# Mutating a minibinder against probable peptidyl-prolyl cis-trans isomerase A

Target isomerase: MAHCDFVTNSLIQNATATLHTNRGDIKVALFGNHVPKTVANFVGLAQGTKEYSTQNASGGPSGPFYDGAVFHRVIQGFMIQGGDPTGTGRGGPGYKFADEFHPELQFDKPYLLAMANAGPGTNGSQFFITVGETPHLNRRHTIFGEVTDPDSQKVVDAISTTATDGNDRPTEPVVIDSITIS

Starting 70-residue binder: MSFEEEMKEVEEQLSKLSDETLEKYEKLARKYGSFLPEPDPNDPKIRKYRAKERKRILKIIAEIKKKRKK

Backbone model:
């Protein structure tokens, strides 16, 4: 009976996100039963069903939030970060929400999907996908998915090694054209 | 959780890393000013938090390396 009143259903628990990028597709298994609030935020932003108060990545006030967003910060051997509609690292959806740490989810392998933040309880829209073990991030960033598909892992790896400028920004933009939830 | 409680947990996690991995993260922290995924570097509160965190993490890494020399 330790379950909260927030009820996850099978559609969110089993959801897969496919990030359709100009470098290939990245399929991510979402942890909807372990991390329901964070997964619901990501899915809602991706589909345009979550209310937000800023412009989305296409410049509009409503609709799919991430369509046109870039991976604006890429650090080889560490992670690839995106989900800022402005592409500057300063943007988000106009709200912040609490961390959602599950004891079974740890940064003990690569290809985990997690929320970027600016300290405790500052999750918005920005996320990252790891390319190595990052246990120093445990209980500091909400893990909410994993890239298990080998072809998708190759796309993440290729993005992680793209040429970057002095601010870790890809010199040739890496763009999320759209996100499909299945 | 307080900042000090967070840094204690970070120390526990960093203590588990191999010498090679620990060196990698020290280099990342020094080179990039932060090795944490983060949104806006221009917010003064965020900038202050990141500077405090970076300084403490580098200190933690130094202490771990000192202990390992035994």
């Amino acid at each position: 009976m330790a379950h909260c009143d927030f009820v996850t259903n099978s559609l969110i628990q089993n959801a897969t996100a496919t990030l359709h990028t100009n470098r290939g597709d990245i399929k991510v298994a979402l942890f909807g039963n372990h991390v329901p609030k964070t997964v619901a935020n990501f899915v809602g932003l991706a589909q345009g069903t979550k209310e937000y108060s800023t412009q989305n990545a296409s410049g509009g006030p409503s609709g799919p939030f991430y369509d046109g967003a870039v991976f604006h910060r890429v650090i080889q051997g560490f992670m690839i970060q995106g989900g800022d509609p402005t592409g500057t690292g300063r943007g988000g959806p106009g709200y912040k929400f609490a961390d959602e740490f599950h004891p079974e989810l740890q940064f003990d392998k690569p290809y985990l999907l997690a929320m970027a933040n600016a300290g405790p309880g500052t999750n918005g829209s920005q996320f990252f996908i790891t390319v190595g073990e990052t246990p120093h991030l445990n209980r500091r960033h909400t893990i909410f998915g994993e890239v298990t598909d080998p072809d998708s892992q190759k796309v993440v790896d290729a993005i992680s090694t793209t040429a970057t400028d002095g601010n870790d920004r890809p010199t040739e933009p890496v763009v999320i054209d759209s996100i499909t939830i299945s | 959780m307080s900042f000090e409680e967070e840094m204690k947990e970070v120390e526990e996690q960093l203590s588990k890393l191999s010498d090679e991995t620990l060196e990698k993260y020290e280099k990342l922290a020094r080179k990039y000013g932060s090795f944490l995924p983060e949104p806006d570097p221009n917010d003064p509160k965020i900038r202050k938090y990141r500077a405090k965190e970076r300084k403490r993490i580098l200190k933690i890494i130094a202490e771990i390396k000192k202990k390992r020399k035994k």

The target site centres on a largely hydrophobic pocket of F78, M79, F128, L137 and H141, beside polar R73 and Q81. Around it lie the target's A116–G119 loop, helical P135 and H136, and basic R139 and R140. The binder lays a loop across the pocket, inserting P37, while its three helices meet the rim.

All structures and outcomes here are computed, with nothing measured in a laboratory. Each mutant is compared with the parent sequence, the best design so far. Residues are the binder's unless marked as the target's.

## The pocket loop and its flanks

Q: Is binding enhanced by L17→F, Y25→F, F35→L and L36→D?

A: No, predicted binding is essentially unaltered, and the parent sequence stays. F17 still meets target P135, and F25 and L35 meet target H136. Y25's hydrogen bond to the target E133 backbone disappears, perhaps offset by new bonds from L35's backbone to target H136 and from D36 to target H141.

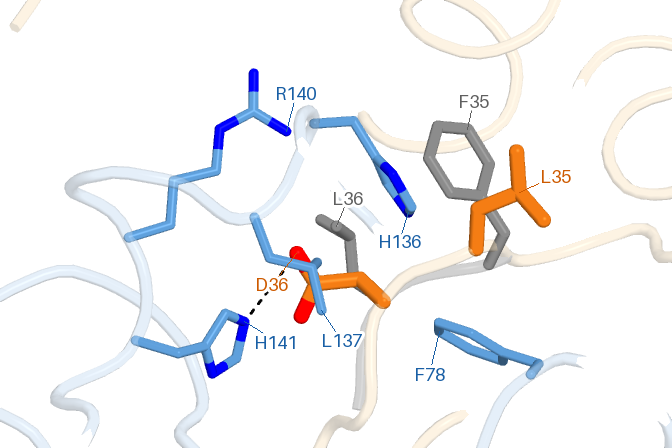
L36→D and F35→L near target H136 and H141, with old side chains gray, new ones orange and target residues blue. Only one of the repeated predictions is pictured each time, with dashes for its possible hydrogen bonds; a bond that most other predictions lack is treated as absent in the text.

Q: Would the P39→V, D40→P mutant bind more weakly or more strongly?

A: More strongly, the prediction says, and it becomes the parent sequence. In the loop, V39 nestles against target A116, N117 and Q126. Unlike proline, valine has a backbone NH, which may explain its new backbone hydrogen bond with target N117. P40 gives up D40's bond to target G89. Neither mutation is tested alone.

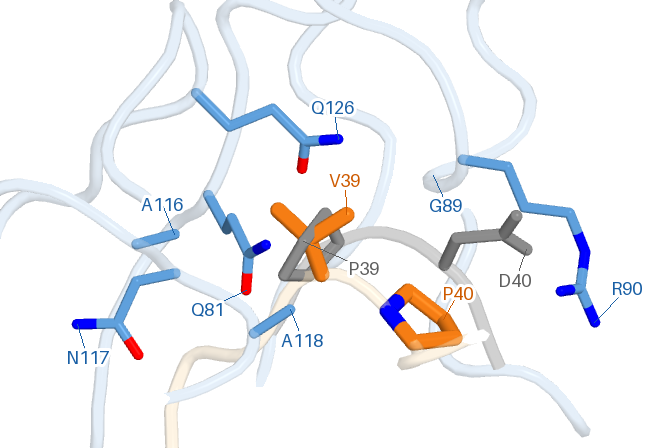
P39→V and D40→P among target G89, R90, N117 and Q126.

Q: Do L28→M and V39→D enhance binding?

A: No, they reduce predicted binding. The parent's L28 rests on target I75 and F78, and V39 against target A116. The mutant cannot be placed reliably, but burying aspartate's charge where valine sits is a plausible cost.

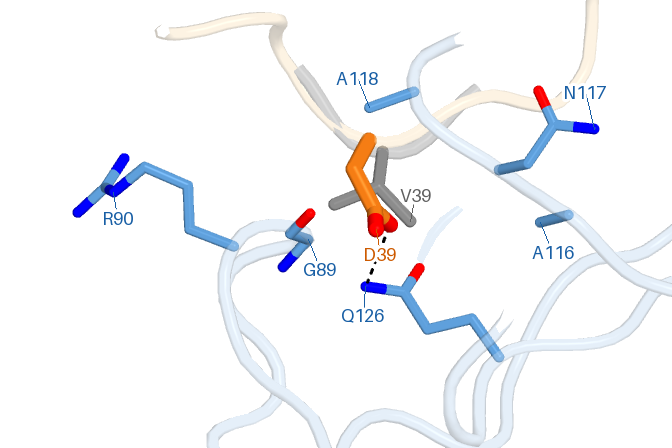
V39→D beside target A116, N117 and Q126.

Q: What do F35→L, L36→I, E38→A and E53→Q do to affinity?

A: They leave predicted affinity about unchanged and are not kept. Loop positions 35, 36 and 38 still bond to target H136, R73 and Q81 through their own backbones, which may explain the tolerance. E53's salt bridge to target R140 goes, while Y49 gains a hydrogen bond there.

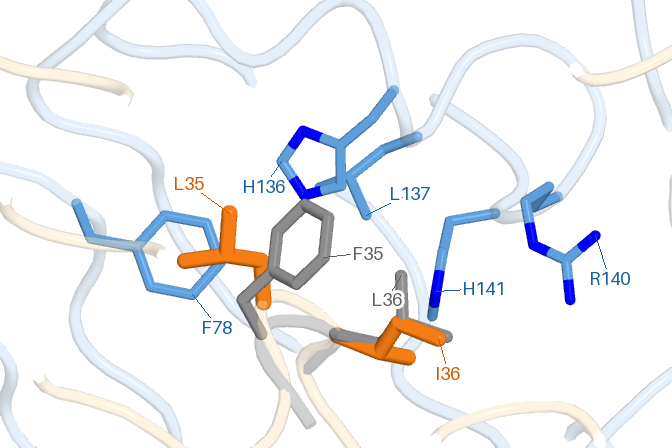
L36→I and F35→L near target H136, L137 and R140.

## The helices and loop along the rim

Q: Do Y25→A and I46→V undermine what the parent sequence does well?

A: Yes, they undermine predicted binding. Y25, in helix 2, covers target E133, T134 and H136, whereas I46 only grazes target A118. Losing the ring seems the likelier cause, though no dependable pose confirms it.

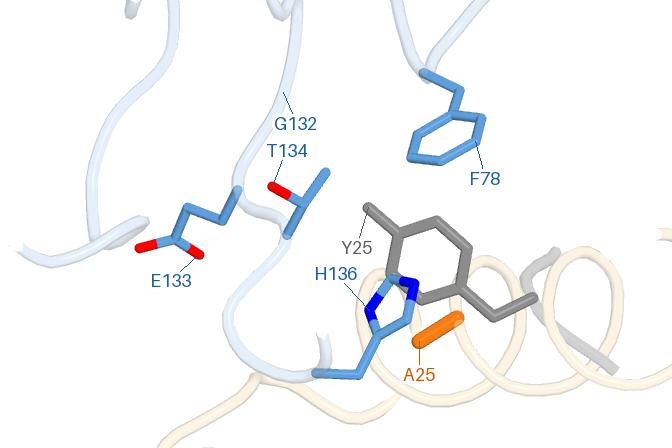
Y25→A beside target E133, T134 and H136.

Q: Do L17→N and Y25→F make the association less stable?

A: Yes, the modelled association becomes less stable. F25 keeps touching target H136 but loses the bond to target E133, and N17 sets a polar amide against target P135. Since Y25→F is tolerated in the first mutant, position 17 may need a hydrophobic side chain.

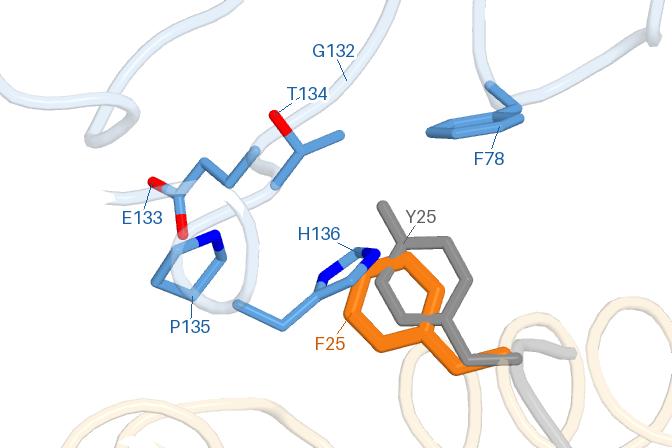
Y25→F near target E133, P135 and H136.

Q: Is binding enhanced by E9→W, Q13→F, V39→Q and P40→N?

A: No, predicted binding is greatly diminished, with no reliable pose. Helix 1 loses the groups that form a salt bridge with target R139 and a hydrogen bond with target N138, while compact V39 becomes long and polar. Any of these could contribute.

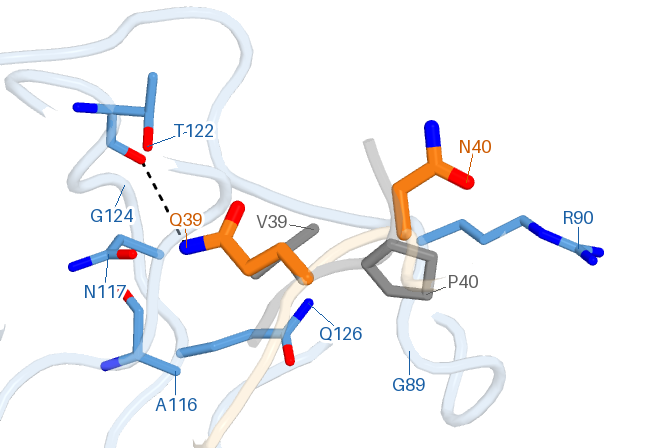
V39→Q and P40→N among target G89, N117 and Q126.

Q: Would the F35→D, L36→S mutant bind more weakly or more strongly?

A: More weakly, by prediction. S36 retains the backbone bond to target R73, but D35 loses the one to target H136, although it still touches that residue. Given that leucine is tolerated at 35, a hydrophobic side chain probably suits the histidine ring better.

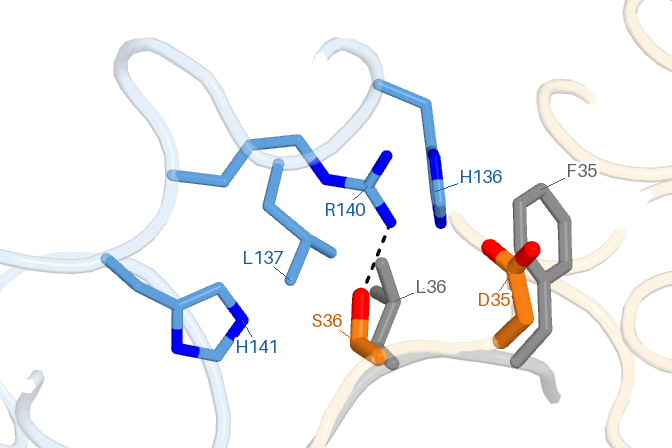
L36→S and F35→D near target H136 and H141.

Q: Do Q13→R and A29→L enhance binding?

A: No, they reduce computed binding. The parent's Q13 touches target P135 and bonds to target N138, while A29 has no lasting target contact. Leucine might crowd helix 2 against its neighbours, but without a trustworthy pose the cause stays open.

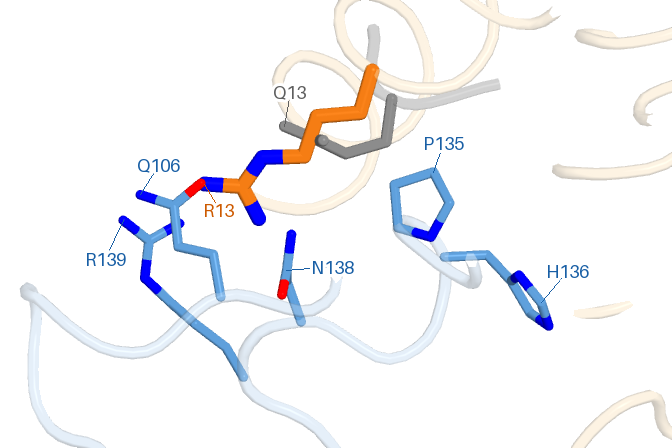
Q13→R beside target P135, N138 and R139.

Q: What do L14→F, Y32→R, E38→A and P41→T do to affinity?

A: They raise predicted affinity, and all four enter the parent sequence. In helix 1, L14 hardly reaches target H136, but the larger F14 lies against both target P135 and H136. R32 abandons Y32's contacts with target I75 and D168, A38 keeps its backbone bond to target Q81, and T41 stays peripheral. R50 also gains a bond to the target N117 backbone. Fuller rim packing may help, but no mutation is isolated.

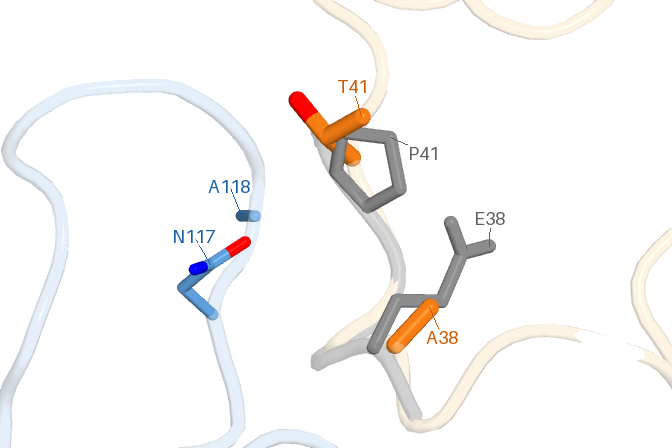
E38→A and P41→T near target N117 and A118.

## The pocket centre and the target's E133–H136 edge

Q: Do G33→F and P37→T undermine what the parent sequence does well?

A: Yes, they undermine modelled binding. T37 bonds to target R73 through its backbone but loses proline's packing against target F128, L137 and H141. Backbone bonds from positions 33, 35 and 36 also vanish. Glycine's flexibility and proline's ring may together shape the loop for this pocket.

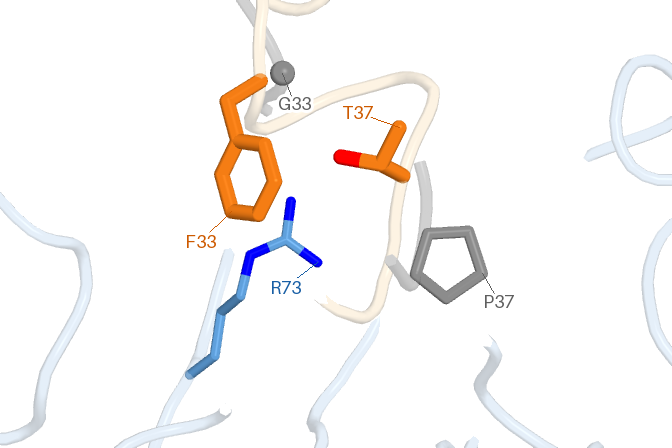
P37→T and G33→F near target R73, with the old binder laid onto the new pose.

Q: Do L17→W and E53→Q make the association less stable?

A: No, it is predicted to become more stable, and both are carried forward. W17 keeps leucine's packing against target E133 and P135 and adds a hydrogen bond to that glutamate, which an indole NH can donate. Q53 trades the salt bridge with target R140 for a bond to the target H136 backbone. Either could help, despite some lost packing at F14, Y25 and L28.

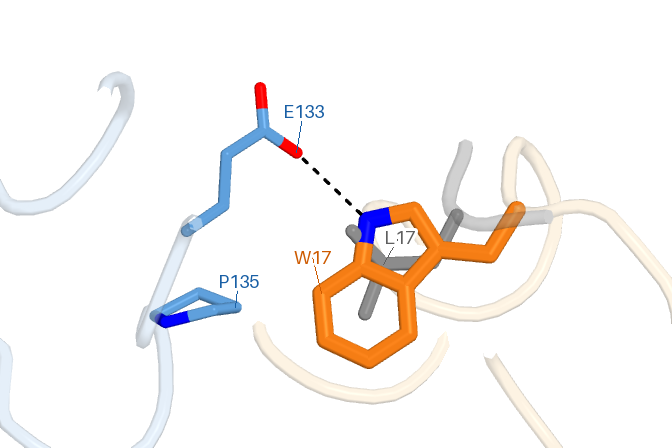
L17→W beside target E133 and P135.

Q: Is binding enhanced by Y25→F, P37→G, V39→P and T41→P?

A: No, expected binding is sharply diminished, and the pose is uncertain. Glycine removes the ring that fills the pocket, and proline at 39 cannot donate a backbone hydrogen bond to target N117. These seem likelier causes than the lost hydroxyl at 25 or the peripheral change at 41.

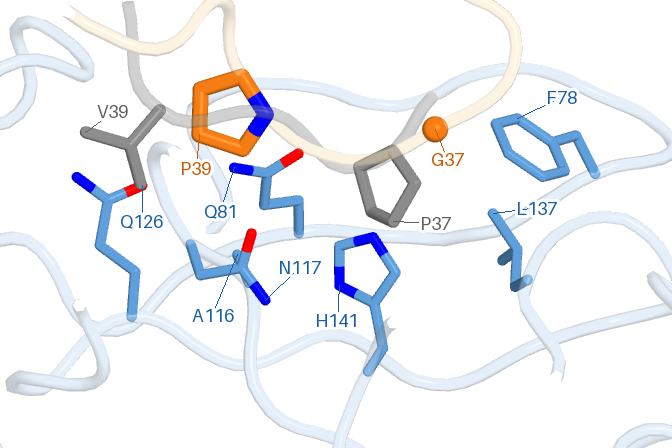
P37→G and V39→P near target F78, N117 and H141, with the mutant laid onto the earlier design's pose.

Q: Would the Y25→F, Y49→F mutant bind more weakly or more strongly?

A: More strongly, as modelled, and it becomes the parent sequence. Hydrogen bonds to target E133 and R140 go, yet F25 still leans on target H136 and F49 on target R140. L28 regains target F78. The rings apparently matter more than their hydroxyls, though the contacts do not fully explain the gain.

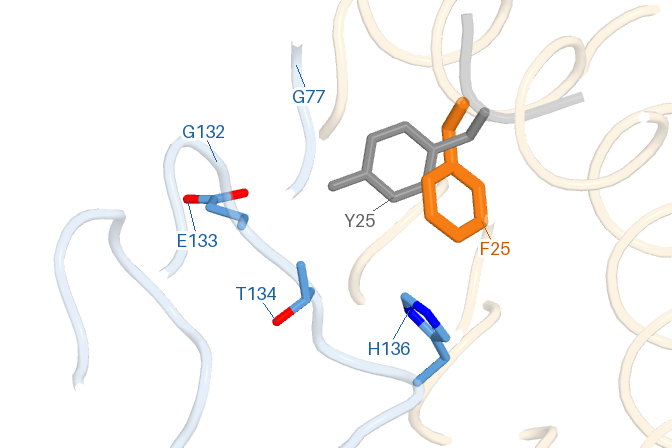
Y25→F beside target E133, T134 and H136.

## The loop exit and helix 3

Q: Do N42→D and K67→R enhance binding?

A: No, predicted binding is about the same, and neither is kept. Loop position 42 and helix position 67 make no persistent target contact before or after, which fits the result.

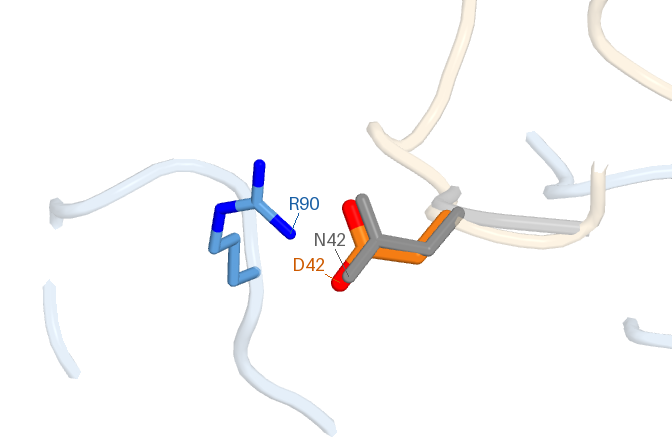
N42→D with target R90.

Q: What do N42→D and I46→F do to affinity?

A: They lower predicted affinity. N42→D appears harmless in the previous mutant, pointing to I46→F. The ring adds target A118 to isoleucine's contact with target G119, but R50 loses its bond to target N117, so the bulk may displace helix 3.

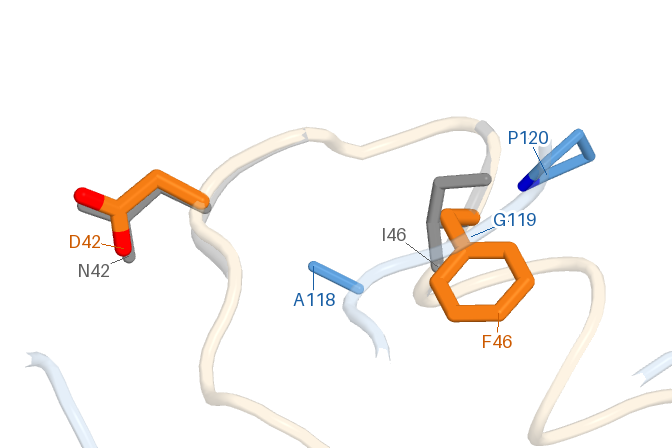
I46→F and N42→D with target A118, G119 and P120.

Q: Do Q13→R and P40→K undermine what the parent sequence does well?

A: No, predicted binding keeps pace, and the parent sequence stays. R13 keeps touching target P135 and adds a salt bridge to target E133. K40 keeps touching target R90 and adds bonds to the target T88 and G89 backbones. Why these extra contacts bring no gain is unclear.

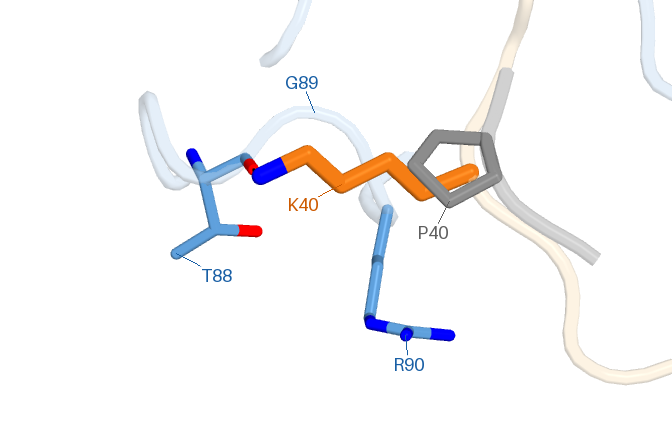
P40→K beside target T88, G89 and R90.

## The whole interface

The best design is the one completed by Y25→F and Y49→F. It has a confidently modelled interface and is predicted to bind far better than the start.

Its sequence: MSFEEEMKEVEEQFSKWSDETLEKFEKLARKRGSFLPAVPTNDPKIRKFRAKQRKRILKIIAEIKKKRKK

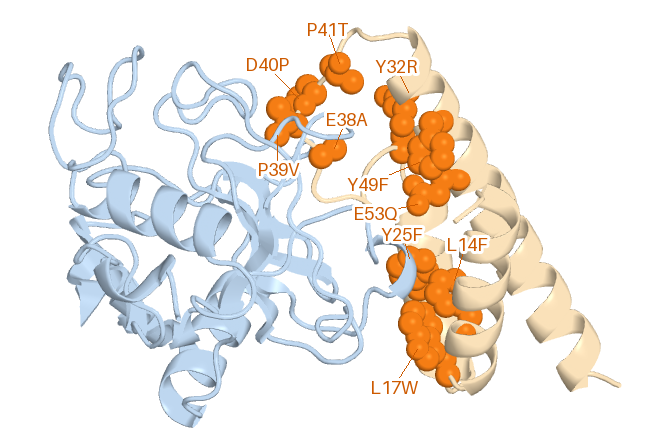
The final complex, with the target pale blue, the binder pale orange and side chains that differ from the start as orange spheres.

The predictions favor a loop with glycine at 33, proline at 37 in the hydrophobic pocket, and compact, nonpolar valine at 39 against target N117. Positions 36 and 38 bond through their backbones and accept several side chains. Around target P135 and H136, the predictions favor aromatic rings at 14, 17 and 25, a hydrophobic residue at 35 and glutamine at 53. E9 and E6 pair with target R139 and R140, with F49 resting against the latter.

Because the mutations come in groups, individual preferences are inferences. The predictions argue against replacing P37, stripping the ring from 25, putting polar or charged residues at 17, 35 or 39, and adding aromatic bulk at 46.